We begin with a 66-residue minibinder built around two helices. Its target is a RyR domain containing protein from Olleya phage Harreka_1, and at the outset the modelling cannot say with confidence where on that target the binder sits. All the structures and outcomes here come from computation, and none from experiment.

The target sequence is: MEKLEQIAKTCHAVHRAYCLQAGIKTQPEWDEVKTEHKLTVFSTIEKILSGEIKTQAQSHKNFVSFKKSNGWEYGVNYSVDLKTNPRLVENFEHLHLEDRIKESVFLECVKSFIN

The starting binder is: MKIEDIKIKSEEELQELIGEKAREFVKKAMKSENKEEMEEILKELGKEIVILARNYIEYLEEEEEN

Predicted complex (target, then binder):
């Protein structure tokens, strides 16, 4: 049984449910998620399960670091062509409330598998 | 106590309550093998989190009205 994928599917579903109800930008269902994104989710989950990521600030820092290493940077508008994302702010506290909630939901769901 | 009545006066309180709801959901989801039951649980969780966020926004708006 592939435990990592089970954790990813479950946490993705919870994260997606929040975004849909909040009326904010929402990822597709897990089976429709691009492979590159799935690999990122698996890597993030492994870091949370190992204790490398424990807090919302650490999770956000990991996200920013990963995106910057792939050529992304802060931009007022989300753009794949320009590789800009308004979420690439330096500190977790500078995110809009809805995005802070979104990151917290995912983090807490993954942490629930630590036992 | 109804979730609509929960007073949330800080982001830390909001995040703790959201964490509790997420952990409750994971426990229910791990016990469910029925896709329809899972979808209902997910929908209910999403609603609860949005209500908690709205309660906090209402508190912030009350603070600005004084």

Each step makes changes to the best binder so far, which we call the reference.

## Step 1: Positions 19, 42 and 56

Gly19Ala, Leu42Val and Tyr56Trp together leave predicted binding about the same. The binder has no reliable placement before or after, so there are no contacts to interpret. The starting design remains the reference.

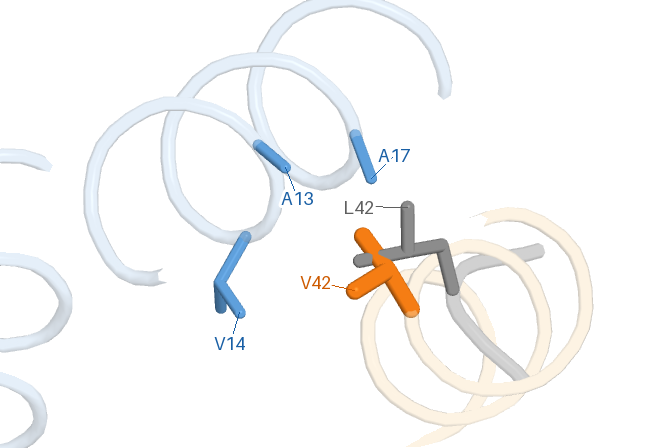
Binder change Leu42Val, with the old side chain in gray, the new one in orange, and target residues Ala13, Val14 and Ala17 in blue. In every panel, a dashed line is a polar contact in that particular model; only those that persist from model to model count as bonds in the text.

## Step 2: Position 15

Gln15Phe, alone in the first helix, is predicted to boost binding. The binder now takes up a definite position, with Phe15 against the target's Gln56, Phe92 and Ser104. A flexible polar amide has become a broad, rigid ring, which plausibly anchors the helix by burying more surface. We carry Phe15 forward.

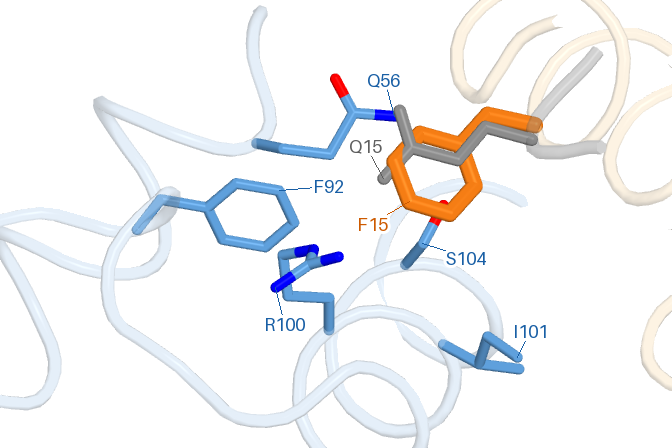
Gln15Phe beside target residues Gln56, Phe92, Arg100, Ile101 and Ser104.

## Step 3: Positions 14, 42 and 50

With Leu14Ile, Leu42Phe and Val50Leu, the design ranks lower. In the reference, Leu14 rests on the target's Ile101, Leu42 on its Val14, and Val50 on its Tyr18, Gln21 and Ala22. After the changes, the placement is uncertain. All three side chains remain hydrophobic, so shape is the likely trouble, though we cannot tell at which position. We keep none of them.

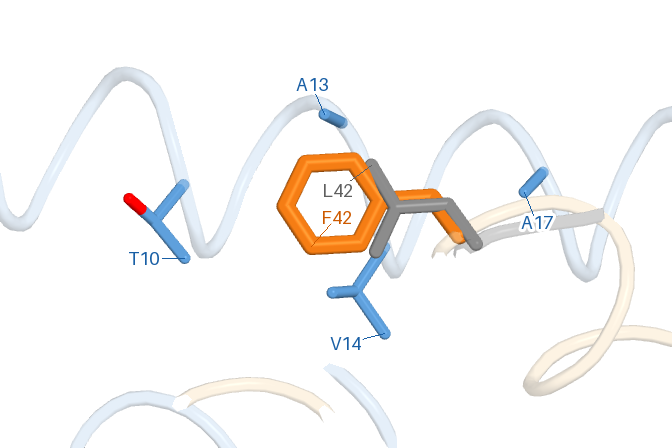
Leu42Phe near target residues Thr10, Ala13, Val14 and Ala17.

## Step 4: Positions 30, 56 and 57

The combination of Met30Leu, Tyr56Phe and Ile57Tyr is computed to be unfavorable. Beforehand, Met30 meets the target's Gln6, while Tyr56 lies against its Leu97 and Ile57 just grazes that residue. Afterward, no dependable arrangement emerges, and the contacts do not reveal which change is responsible. The reference stands.

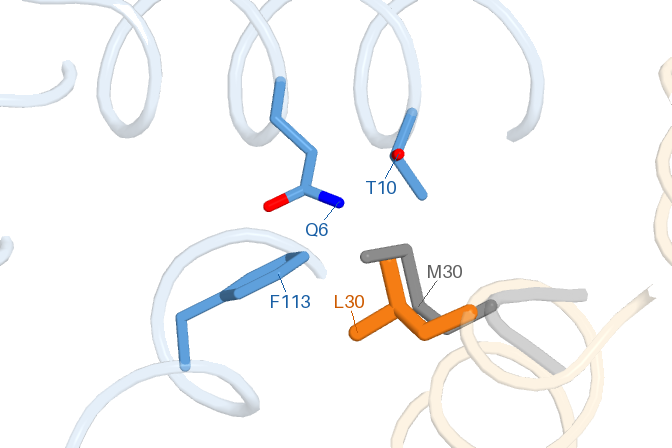
Met30Leu with target residues Gln6, Thr10 and Phe113.

## Step 5: Positions 15, 38 and 45

Phe15Gln, Met38Leu and Leu45Val make predicted binding weaker. The binder gives up the ring that met the target's Gln56, Phe92 and Ser104, and its position becomes unclear again. Step 2 makes that reversal the natural suspect. But Leu45 also touches the target's Val14, so shortening it could contribute, whereas Met38 has no consistent partner. We set these changes aside.

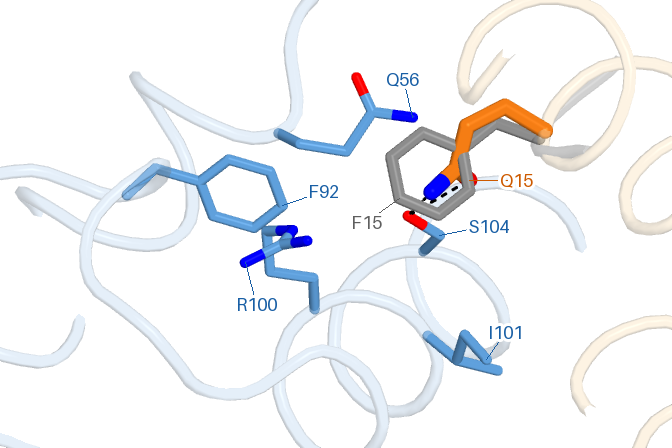
Phe15Gln among target residues Gln56, Phe92, Arg100, Ile101 and Ser104.

## Step 6: Positions 11, 22 and 42

Now come Glu11Asp, Ala22Thr and Leu42Phe, and predicted binding is far stronger. Asp11 keeps the salt bridge to the target's Arg100 with a shorter side chain. Thr22 fits against the target's Glu108 and Cys109, which alanine hardly reaches. And where Leu42 meets only Val14 on the target, Phe42 spreads across Thr10, Ala13 and Val14.

The rest of the interface adjusts. Binder Phe15 trades the target's Phe92 for Leu97, Ile18 reaches its Ile101, and Arg23 forms a salt bridge with its Glu108. Binder Val26 and Leu45 let go of target Thr10 and Val14, respectively. Fuller packing along both helices probably explains the gain, though we cannot divide the credit. Notice that Leu42Phe also appears in step 3, so a losing combination need not condemn each member. All three changes enter the reference.

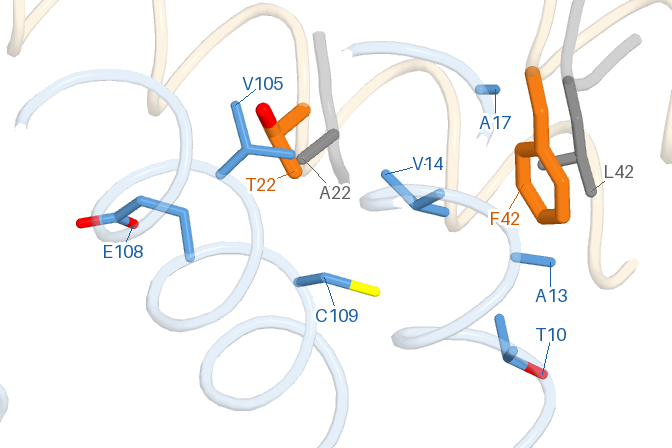
Leu42Phe and Ala22Thr with target residues including Thr10, Ala13, Val14, Glu108 and Cys109.

## Step 7: Position 42

Phe42Leu, a single reversal, is predicted to diminish binding. Leucine still covers the target's Ala13 and Val14 but falls short of Thr10. This isolates a contribution from Phe42, and suggests that the ring's reach along the target helix matters. Phe42 stays.

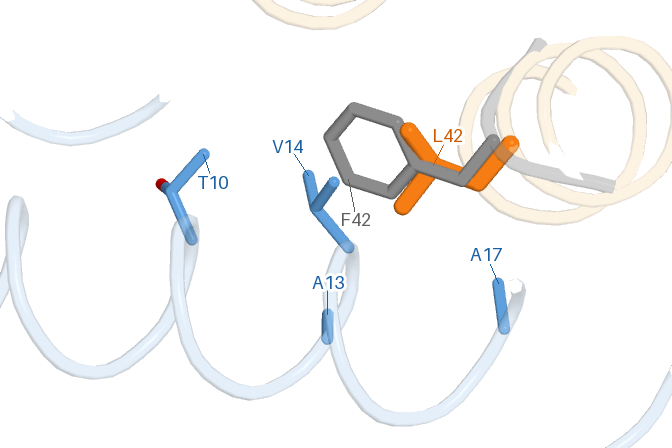
Phe42Leu facing target residues Thr10, Ala13, Val14 and Ala17.

## Step 8: Positions 15, 26 and 46

A design carrying Phe15Asn, Val26Ile and Gly46Gln ranks far lower. In the reference, Phe15 nestles among the target's Gln56, Leu97, Arg100, Ile101 and Ser104. Val26 meets its Cys109 and Phe113, and Gly46 skims its Ala17, Tyr18 and Gln21. The variant cannot be placed reliably. Losing the ring may leave a gap, and the larger side chains at 26 and 46 may crowd the target. Nothing is carried forward.

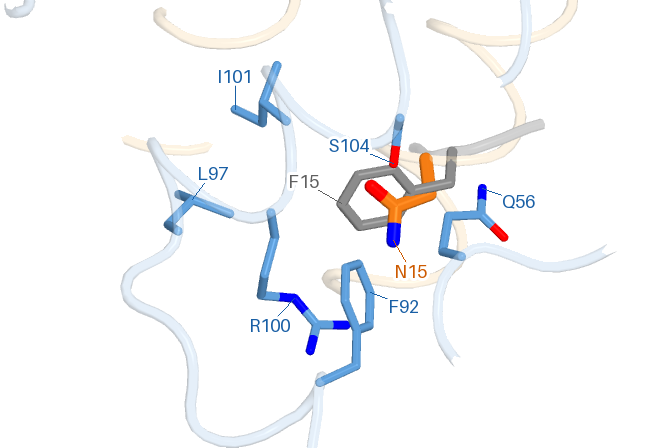
Phe15Asn with target residues Gln56, Phe92, Leu97, Arg100, Ile101 and Ser104.

## Step 9: Positions 15, 50 and 56

Phe15Ser, Val50Phe and Tyr56Val are jointly predicted to be very harmful. Again the modelling finds no settled position. Serine offers little of Phe15's surface, and a ring at 50 may be too large where valine fits against the target's Tyr18, Gln21 and Ala22. Tyr56 only brushes the target's Leu97, making it a less obvious cause. We stay with the reference.

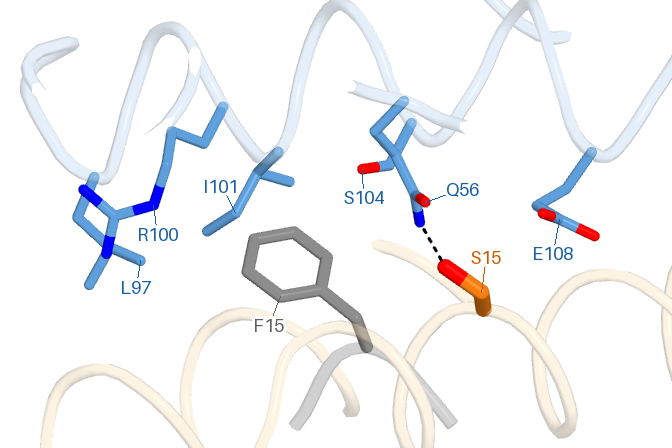
Phe15Ser near target residues Gln56, Leu97, Arg100, Ile101, Ser104 and Glu108.

## Step 10: Positions 27, 53 and 57

Taken together, Lys27Arg, Ala53Lys and Ile57Leu are computed to be favorable. Lys27 scarcely reaches the target's Ser112, whereas Arg27 lies against it and hydrogen bonds to its backbone. Binder Val26 picks up Ser112 too. In place of alanine's glancing contact, Lys53 packs against the target's Ile101 and forms a salt bridge with its Glu98. Leu57 preserves the contact with target Leu97.

Long basic side chains can pack with their carbon stems while their tips find polar partners, which may be the benefit here. The three changes join the reference as a group.

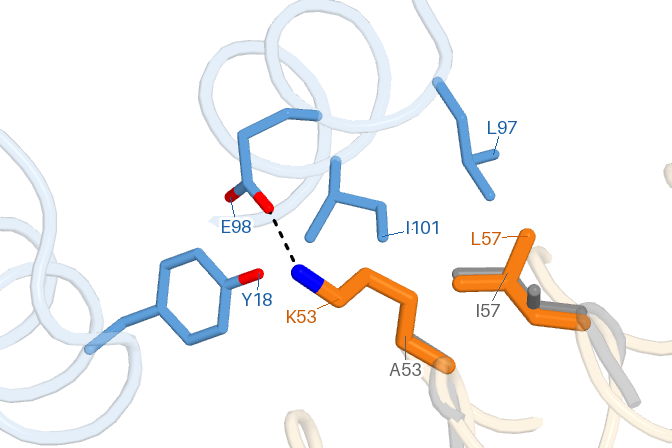
Ala53Lys and Ile57Leu beside target residues Tyr18, Leu97, Glu98 and Ile101.

## Step 11: Positions 7, 34 and 49

After Lys7Arg, Asn34Ser and Ile49Val, predicted binding is essentially unchanged. Positions 7 and 34 lie in binder loops, with no lasting target contact in either form. Val49 keeps isoleucine's contact with the target's Tyr18 and adds Val105, while binder Leu14 and Thr22 gain target Ile101 and Val105, respectively. These extra contacts bring no clear advantage, and the reference holds.

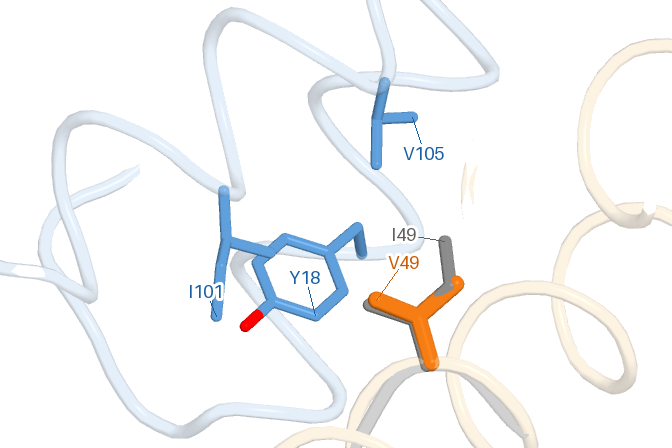
Ile49Val with target residues Tyr18, Ile101 and Val105.

## Step 12: Positions 24, 46 and 47

Glu24Lys, Gly46Ala and Lys47Glu are predicted to be harmless, but no real help. Position 24 stays clear of the target. Alanine's methyl group turns glycine's faint contact into packing on the target's Ala17, Tyr18 and Gln21. Position 47 leans on that same Gln21 with either charge, perhaps because its partner is neutral. We do not adopt the changes.

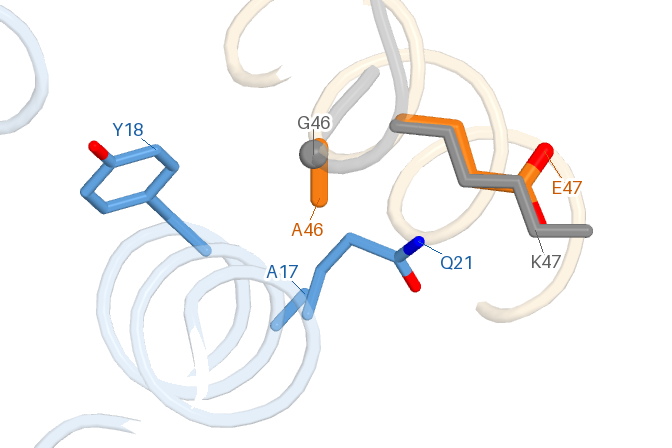
Gly46Ala and Lys47Glu opposite target residues Ala17, Tyr18 and Gln21.

## Step 13: Positions 24, 46 and 47 again

With Glu24Met, Gly46Ala and Lys47Arg, the design ranks about level with the reference. Met24 finds no steady partner, Ala46 packs as in the previous step, and Arg47 takes over lysine's contact with the target's Gln21. These positions appear fairly tolerant of the side chains in both steps. The reference is unchanged.

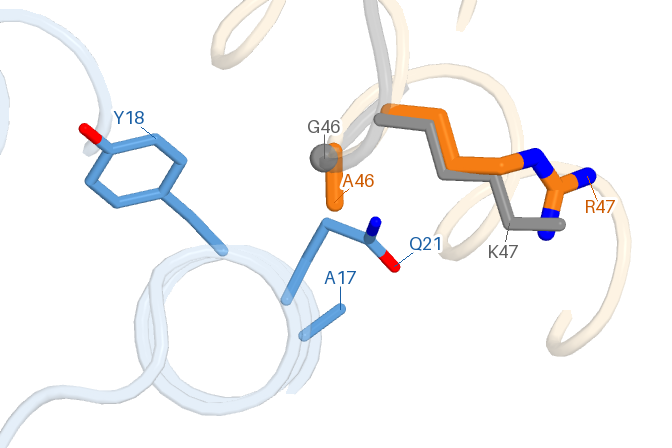
Gly46Ala and Lys47Arg alongside target residues Ala17, Tyr18 and Gln21.

## Step 14: Position 42 again

Phe42Gln on its own gives weaker predicted binding. Glutamine retains the target's Val14 but loses Thr10 and Ala13, and binder Arg27 no longer packs against target Ser112. As with leucine, the likely cost is poorer coverage of this helical patch, so we keep Phe42.

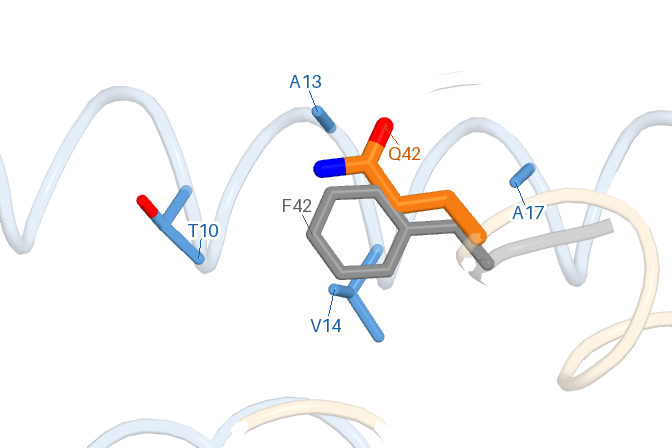
Phe42Gln beside target residues Thr10, Ala13, Val14 and Ala17.

## Step 15: Position 34

Asn34Ser, now by itself, is computed to be neutral. Neither small polar side chain engages the target from this loop, consistent with step 11. Asn34 remains.

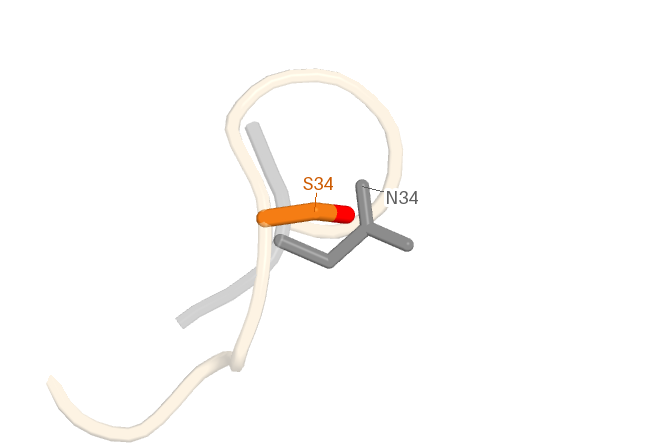
Asn34Ser, with no target residue near enough to be drawn.

## Step 16: Positions 15, 27 and 42

Phe15Thr, Arg27Leu and Phe42His leave predicted binding roughly where it is. Thr15 gives up most of the ring's packing, but touches the target's Arg100 and makes a backbone hydrogen bond with its Ser104. Leu27 stays against target Ser112 without the hydrogen bond, and His42 retains only target Val14.

Elsewhere, binder Asp11 and Leu14 gain the target's Leu97, and Glu12 forms a salt bridge with its Arg100. Binder Arg23 loses its salt bridge to target Glu108 and its packing on Ser112, and Val26 loses target Phe113. The gains may offset the losses, although the contacts do not fully explain the tie. It does tell us that the phenylalanines are replaceable in at least one combination. The reference stays.

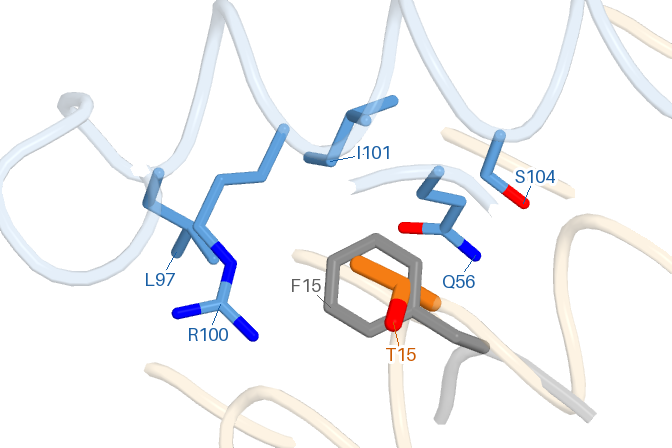
Phe15Thr among target residues Gln56, Leu97, Arg100, Ile101 and Ser104.

## What this target wants

The best design is the reference from step 10, carrying Glu11Asp, Gln15Phe, Ala22Thr, Lys27Arg, Leu42Phe, Ala53Lys and Ile57Leu. It ranks far higher than the start, and its interface is predicted with confidence.

Its sequence is: MKIEDIKIKSDEELFELIGEKTREFVRKAMKSENKEEMEEIFKELGKEIVILKRNYLEYLEEEEEN

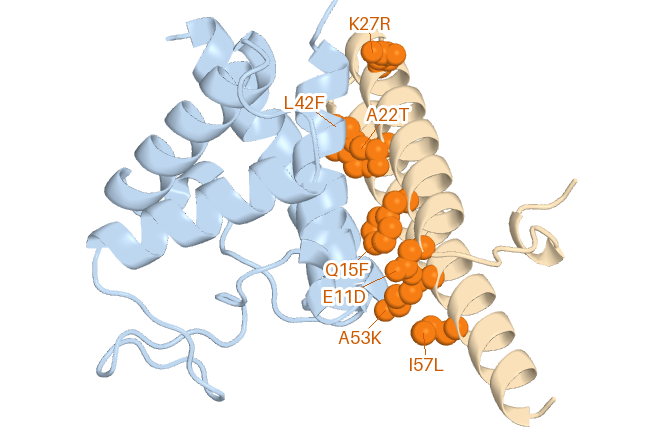
The whole final complex, with the target in pale blue, the binder in pale orange, and side chains that differ from the start as orange spheres.

The predictions favor an aromatic anchor on each binder helix: Phe15 in the target patch around Leu97, Ile101 and Ser104, and Phe42 across the target's Thr10, Ala13 and Val14. Single changes support both. Around them, the favored design packs mostly nonpolar side chains, with Ile18, Thr22, Val26 and Met30 on the first helix and Ile49, Val50 and Leu57 on the second.

It also matches polar partners, pairing binder Asp11, Arg23 and Lys53 with target Arg100, Glu108 and Glu98, respectively, and binder Arg27 with the backbone of target Ser112. None of these pairings is tested alone.

The predictions argue against glutamine at 15 and against leucine or glutamine at 42. More tentatively, since the changes come in groups, they discourage asparagine or serine at 15, glutamine at 46, and leucine or phenylalanine at 50. And they offer little reward for changing positions 7, 24 and 34, which make no steady contact with the target.